Side-chain edits in a minibinder against a sulfotransferase

This site on a tetrapod sulfotransferase poses a mixed chemical problem. A strand edge offers backbone hydrogen bonds, while the neighbouring helices and loops present aromatic, aliphatic and charged side chains. A binder must cover the nonpolar surface while satisfying the polar groups it takes out of water.

Target sequence: MPSLDGFLYVARNAKDCMVFYYHFFRMSQVLPEPGTWDEYFENFINGKVSWGSWFDHVKGWWEIRDKYQILFLFYEDMKRDPKHEIQKVMQFMGKNLDEDVVDKIVQETSFEKMKENPMTNCSTVPKSILDQSMSPSMRKGTVGDWKKHFTVAQNERFDEIYKQKMGRTSLNFCMEL

Starting minibinder, 63 residues: MFRIFSSGNVIRIRDDDGDEVVVVRVLGIVIIRFPPSVLDRFRDDDDDDFDEEGLLYLFYFIN

Computed backbone of the complex, before any changes:
């Protein structure tokens, strides 16, 4: 059989992604300004943001996940049970690790450890490219932070649009832990 | 030994043989591509040095 590429695809729920990108666009000195939150909210839903539609992207990868060597992971699962998800990655890669090695990886890759690590927190990126004075690039490592940004009306509208765009797939994201 | 090259939303991790793991960050999504040669080496049970340090970096990118 011919050898194939392998892929890890780590996706995050749309609402938390939307919030992440809003703050990311505001920090970036090279990407277009996102406008107000209300303007950005509509642009995200319509795919009028950098790299296009989140809905199309996740559905596309979900549909082909059994046709190619793809491990589709959810960020929310990684937060809920990081040890289990690390073991899934290791099985995908064909390795078995001792429990103490897995525990070390869980510890070293926690949000708190990564926030203080210059290799992962972007603190060495020049301000002329990424301005973190208004919001750090590692702002929140939690699930459900979107609730601080969405109005009730926006949440109801988003859920209706989400159902229209995602309702014919088996793809399910957790919006809360 | 690995060399890391970063350009915008793409990170390339190249080994001494020229094989390249690619990390892409888009839409709050992380995608990591492993060429077959890299996967074959992971599945060969005897290379612990690459596995430990490389694995730590891998999990840095997906968190």
């Amino acid at each position: 059989m011919p050898s194939l590429d392998g892929f890890l695809y780590v996706a995050r729920n749309a609402k938390d992604c939307m919030v992440f990108y809003y703050h990311f666009f505001r920090m970036s000195q090279v990407l277009p300004e996102p406008g107000t939150w209300d303007e950005y909210f509509e642009n995200f839903i319509n795919g009028k943001v950098s790299w296009g539609s989140w809905f199309d992207h996740v559905k596309g990868w979900w549909e082909i996940r059994d046709k190619y060597q793809i491990l589709f992971l959810f960020y929310e699962d990684m937060k809920r049970d990081p040890k289990h998800e690390i073991q899934k990655v290791m099985q995908f890669m064909g390795k078995n690790l001792d429990e103490d090695v897995v525990d070390k990886i869980v510890q070293e890759t926690s949000f708190e450890k990564m926030k203080e690590n210059p290799m992962t927190n972007c603190s060495t990126v020049p301000k002329s490219i990424l301005d973190q004075s208004m919001s750090p690039s590692m702002r929140k490592g939690t699930v459900g932070d979107w609730k601080k940004h969405f109005t009730v009306a926006q949440n109801e509208r988003f859920d209706e649009i989400y159902k229209q765009k995602m309702g014919r797939t088996s793809l399910n994201f957790c919006m809360e832990l | 030994m690995f060399r890391i090259f970063s350009s915008g939303n793409v990170i390339r991790i190249r080994d001494d043989d020229g094989d390249e793991v690619v990390v892409v960050r888009v839409l709050g999504i992380v995608i990591i591509r492993f060429p077959p040669s890299v996967l074959d080496r992971f599945r060969d049970d005897d290379d612990d040095d690459f596995d430990e340090e490389g694995l730590l970096y891998l999990f840095y990118f997906i968190n």

Labels such as Y21 denote target residues unless marked as the binder's, and numbered positions always belong to the binder. Initially, the binder's fourth strand pairs with G6, L8 and V10, the preceding loop meets Y21, W51 and W54, and its two helices cover a surface that includes M90, M93 and I105.

All structures and binding effects described here are computed, not measured. Each variant is made from, and compared with, the best design so far, called the parent.

1. In this binder, V to T at position 30 is predicted to boost binding. Both residues make the same backbone hydrogen bond from the fourth strand to V10, so the local contacts do not explain the gain. Elsewhere, the binder's helices add packing against K95 and I105. This variant becomes the parent.

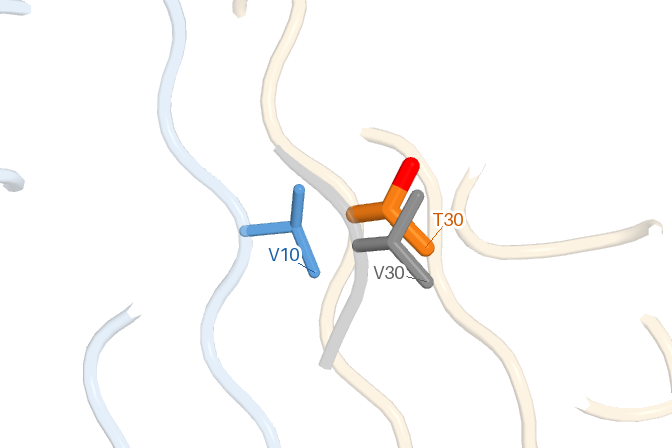
V to T at position 30 beside target V10, with the old side chain gray, the new one orange and target residues blue. Here and below, any dashes link polar atoms that lie close in one sampled model; the text goes by what most predictions agree on, which may be fewer bonds.

2. The variant with L to I at position 27, F to L at position 42 and L to R at position 55 is modelled as a far weaker binder. Position 27 stays among the target's aromatics, and position 42 still meets M93. Arginine inherits leucine's place against M90 and L97, where burying a charge may be costly, though no edit is isolated. The parent stays.

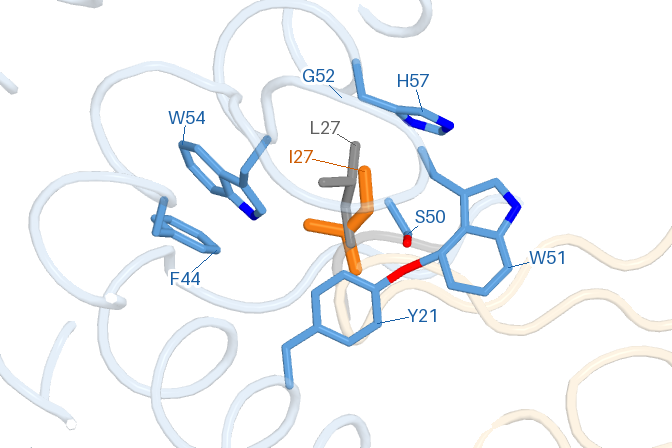
L to I at position 27, with target Y21, F44, W51, W54 and H57.

3. Carrying V to I at position 23, I to N at position 29 and F to L at position 34, the binder improves in predicted binding. Asparagine trades packing on W54 and H57 for hydrogen bonds to Y9 and the R12 backbone, which may suit this end of the strand. Position 34 keeps its contacts, and position 23 has no steady ones. All three edits are carried forward.

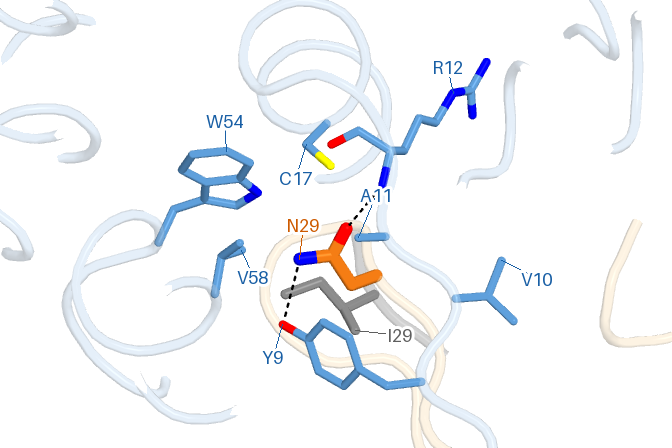
I to N at position 29, with target Y9, A11, R12 and W54.

4. In this binder, G to W at position 28 is predicted to reduce binding greatly. Glycine only grazes the target, whereas tryptophan lies against Y21, F44, V49 and W54. However, binder L27 loses G52 and W54, suggesting that the bulky ring displaces its neighbour or strains the loop. The edit is dropped.

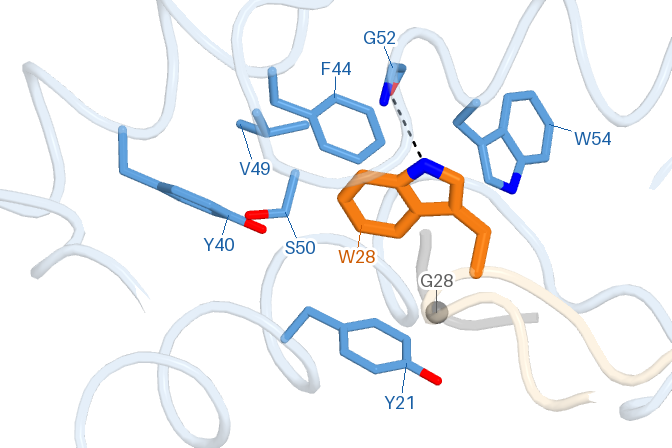
G to W at position 28, with target Y21, F44, V49 and W54.

5. The variant with S to I at position 6, I to V at position 32 and P to S at position 36 is, as modelled, a stronger binder. Position 6 now brushes V125, and position 32 retains L8. Serine, which unlike proline has a backbone NH, gains a backbone hydrogen bond to D5. The contributions cannot be separated, and all three edits are kept.

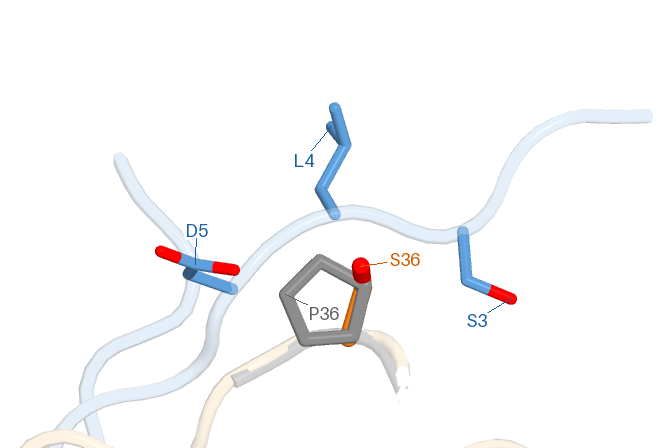
P to S at position 36, with target S3, L4 and D5.

6. Carrying D to S at position 51, the binder is about unchanged in predicted binding. This second-helix residue gives up its salt bridge to K95 for simple packing, but binder D48 forms a bridge instead, perhaps compensating. The parent is retained.

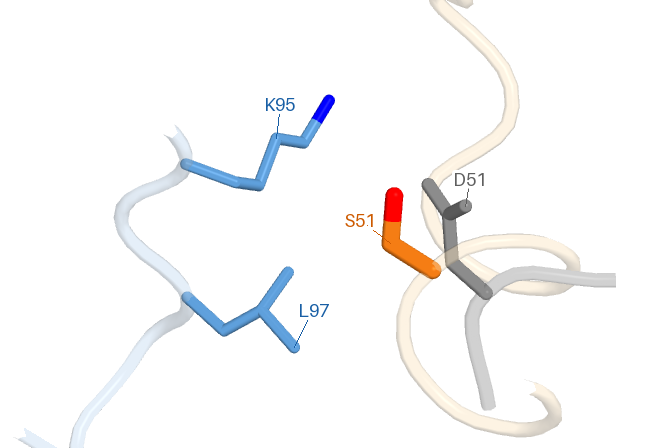
D to S at position 51, with target K95 and L97.

7. In this binder, I to V at position 4 and G to L at position 54 together boost predicted binding. Neither position previously held a steady contact. Valine only skims M119, while leucine rests on M93. Added nonpolar burial and a steadier second helix are plausible causes, although neither edit is tested alone. Both pass into the parent.

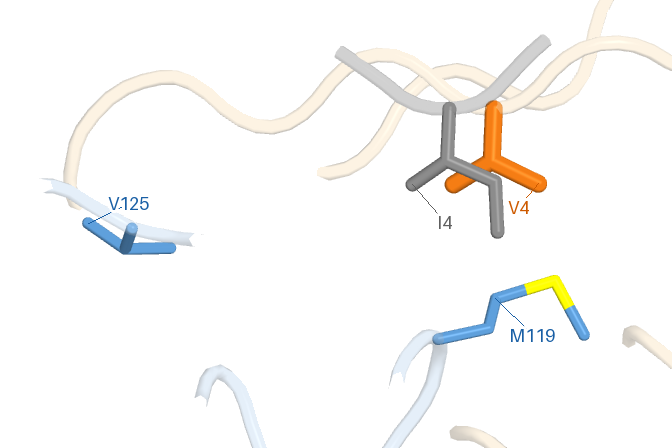
I to V at position 4, with target M119 and V125.

8. The variant with V to W at position 4 and R to Q at position 43 seems no different as a binder when modelled. Tryptophan meets M119 more fully, and glutamine keeps G94 while adding a hydrogen bond to the M93 backbone. These additions bring no evident benefit, and neither edit is kept.

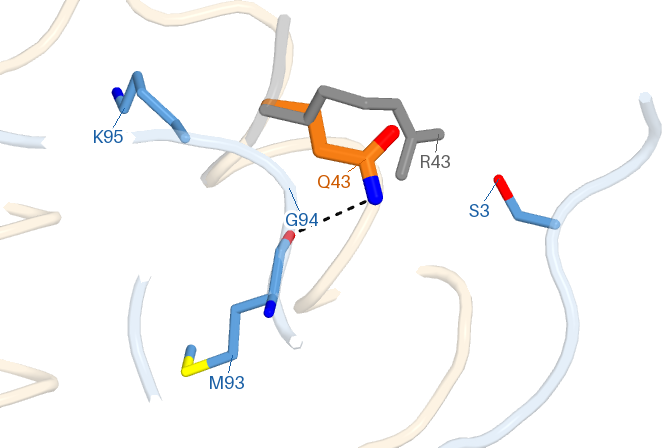
R to Q at position 43, with target M93 and G94.

9. Carrying G to L at position 28, V to L at position 32 and S to F at position 36, the binder is severely impaired in predicted binding. Position 32 keeps L8, and position 36 keeps L4 and D5. Leucine at position 28 reaches F20, but binder L27 loses G52 and H57. The resemblance to variant 4 suggests loop crowding without proving it. The parent stays.

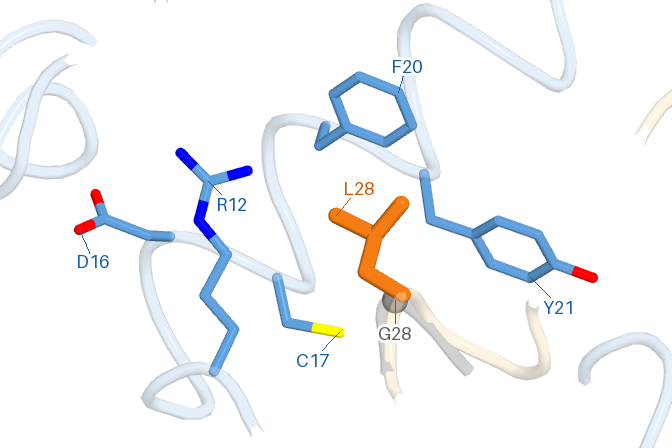
G to L at position 28, with target C17, F20 and Y21.

10. In this binder, V to M at position 32, F to W at position 59 and F to Q at position 61 are predicted to leave binding much the same. Methionine keeps L8, and glutamine scarcely reaches T120. Tryptophan adds M78, P82, E85 and a hydrogen bond to T109, possibly offset by binder L34 losing its packing on G6 and L8. None is adopted.

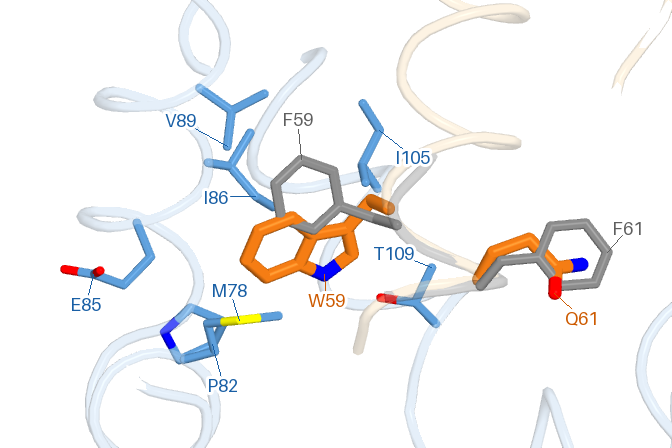
F to W at position 59 and F to Q at position 61, with target M78, I86, V89, I105 and T109.

11. The variant with N to E at position 9 and Y to L at position 57 is modelled as binding much like the parent, which stays. Glutamate keeps F24 and exchanges packing on W51 for a hydrogen bond. Leucine meets M119 as tyrosine did, so a ring seems unnecessary there.

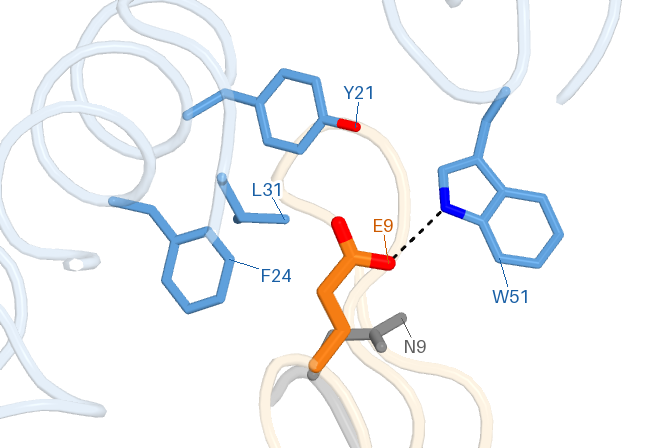
N to E at position 9, with target F24 and W51.

12. Carrying S to P at position 36, the binder is essentially unchanged in predicted binding. The restored proline packs against S3, L4 and D5 without the backbone hydrogen bond, which therefore seems dispensable in this parent. Serine remains.

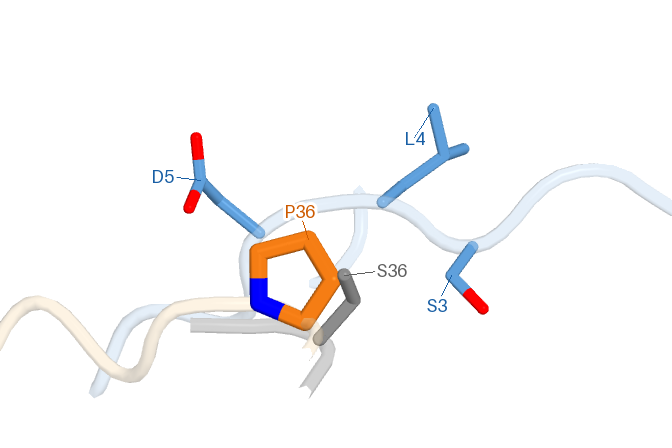
S to P at position 36, with target S3, L4 and D5.

13. In this binder, N to E at position 29, V to H at position 32 and P to Y at position 35 sharply reduce predicted binding. Glutamate replaces the hydrogen bonds to Y9 and R12 with one to W54, histidine sets a polar ring against L8, and position 35 stays peripheral. Taking glutamate or histidine out of water could be the cost. The edits are discarded.

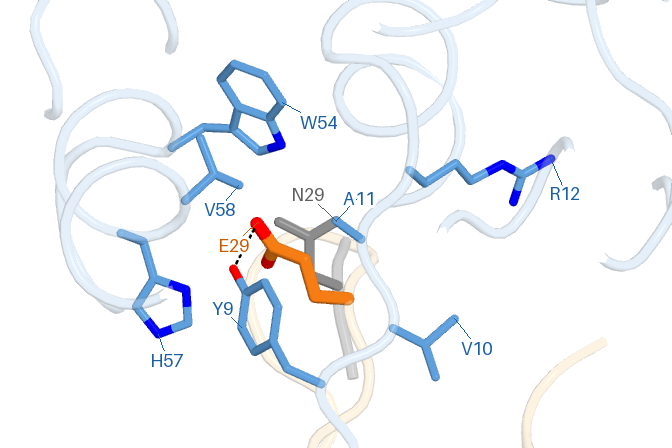
N to E at position 29, with target Y9, A11, R12 and W54.

14. The variant with V to I at position 32, modelled with the target, seems about equal to the parent. Both residues pair with and pack against L8, so the extra carbon appears immaterial, and valine stays. With variant 12, this hints that position 6 contributed in variant 5, though it is never edited alone.

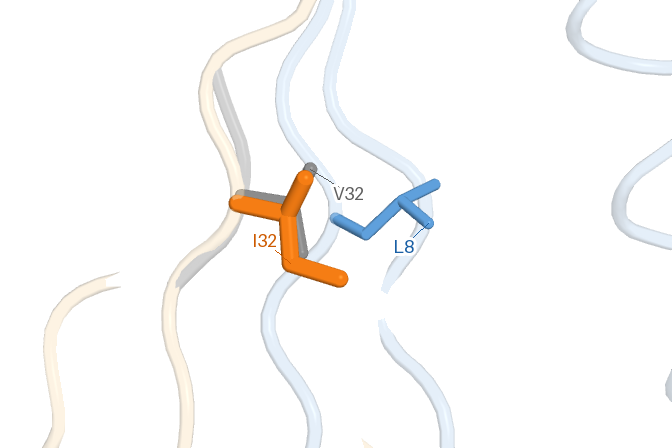
V to I at position 32, with target L8.

15. Carrying V to A at position 32, R to A at position 33 and L to R at position 34, the binder is predicted to bind far more weakly. Position 32 retains L8, but position 33 loses its salt bridge to D5. Position 34 loses both its backbone bond to G6 and its packing on L8 and M93, suggesting that this end of the strand loosens. The parent stands.

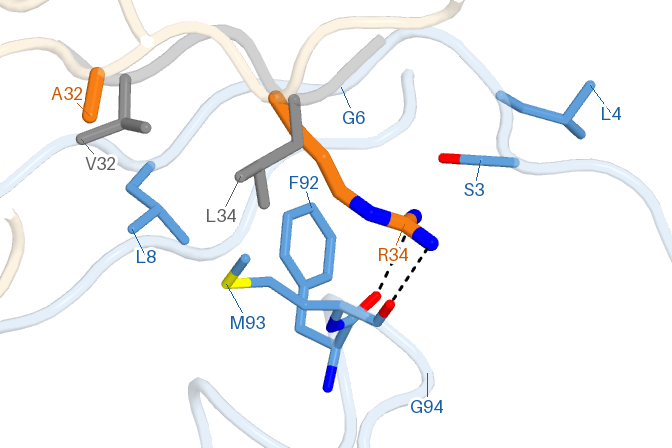
L to R at position 34 and V to A at position 32, with target G6, L8 and M93.

16. In this binder, L to I at position 34, F to W at position 42 and E to Q at position 52 are not expected to alter binding appreciably. Isoleucine preserves the G6 bond and M93 contact. Tryptophan extends to M90 and L97, while glutamine forfeits the K104 salt bridge. These effects may be small or may cancel, and the parent stays.

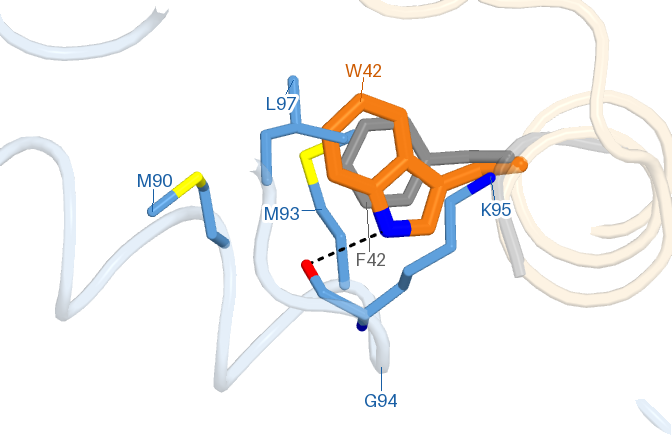
F to W at position 42, with target M90, M93, K95 and L97.

17. The variant with D to R at position 40, D to S at position 51 and L to V at position 58 shows about the same modelled binding as the parent. Position 40 loses its hydrogen bond to S3, and position 58 withdraws from M93. Serine hydrogen-bonds to K95, and binder D48 again takes over the salt bridge. None is kept.

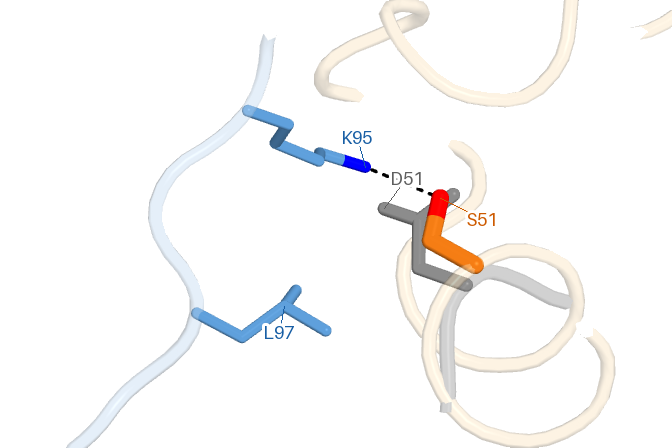
D to S at position 51, with target K95 and L97.

The best design is variant 7, which has a confidently modelled interface and is predicted to bind far better than the start.

Final sequence: MFRVFISGNVIRIRDDDGDEVVIVRVLGNTIVRLPSSVLDRFRDDDDDDFDEELLLYLFYFIN

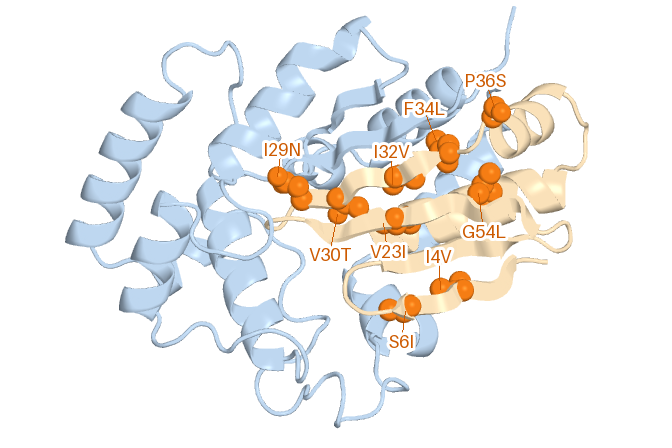
The final complex, with the target pale blue, the binder pale orange and side chains that differ from the start as orange spheres.

The predictions favor a binder whose positions 30, 32 and 34 pair with the backbone of V10, L8 and G6. Threonine is preferred to valine at position 30, while valine or isoleucine suits position 32 and a nonpolar residue such as leucine suits position 34. The best design also has asparagine at position 29 bonding to Y9 and R12, and arginine at position 33 pairing with D5. In the preceding loop, the models favor leucine at position 27 among the target's aromatics, with glycine at position 28.

On the helices, the favored design covers M93 with nonpolar side chains at positions 39, 42, 54 and 58, and continues that hydrophobic face through positions 55, 56, 59, 60 and 62. Positions 36 and 51 tolerate the single edits tried. The predictions argue most directly against bulk at position 28. From combined edits only, they also caution against charge at positions 29, 34 and 55, a polar ring at position 32, and trimming positions 32 and 33 to alanine.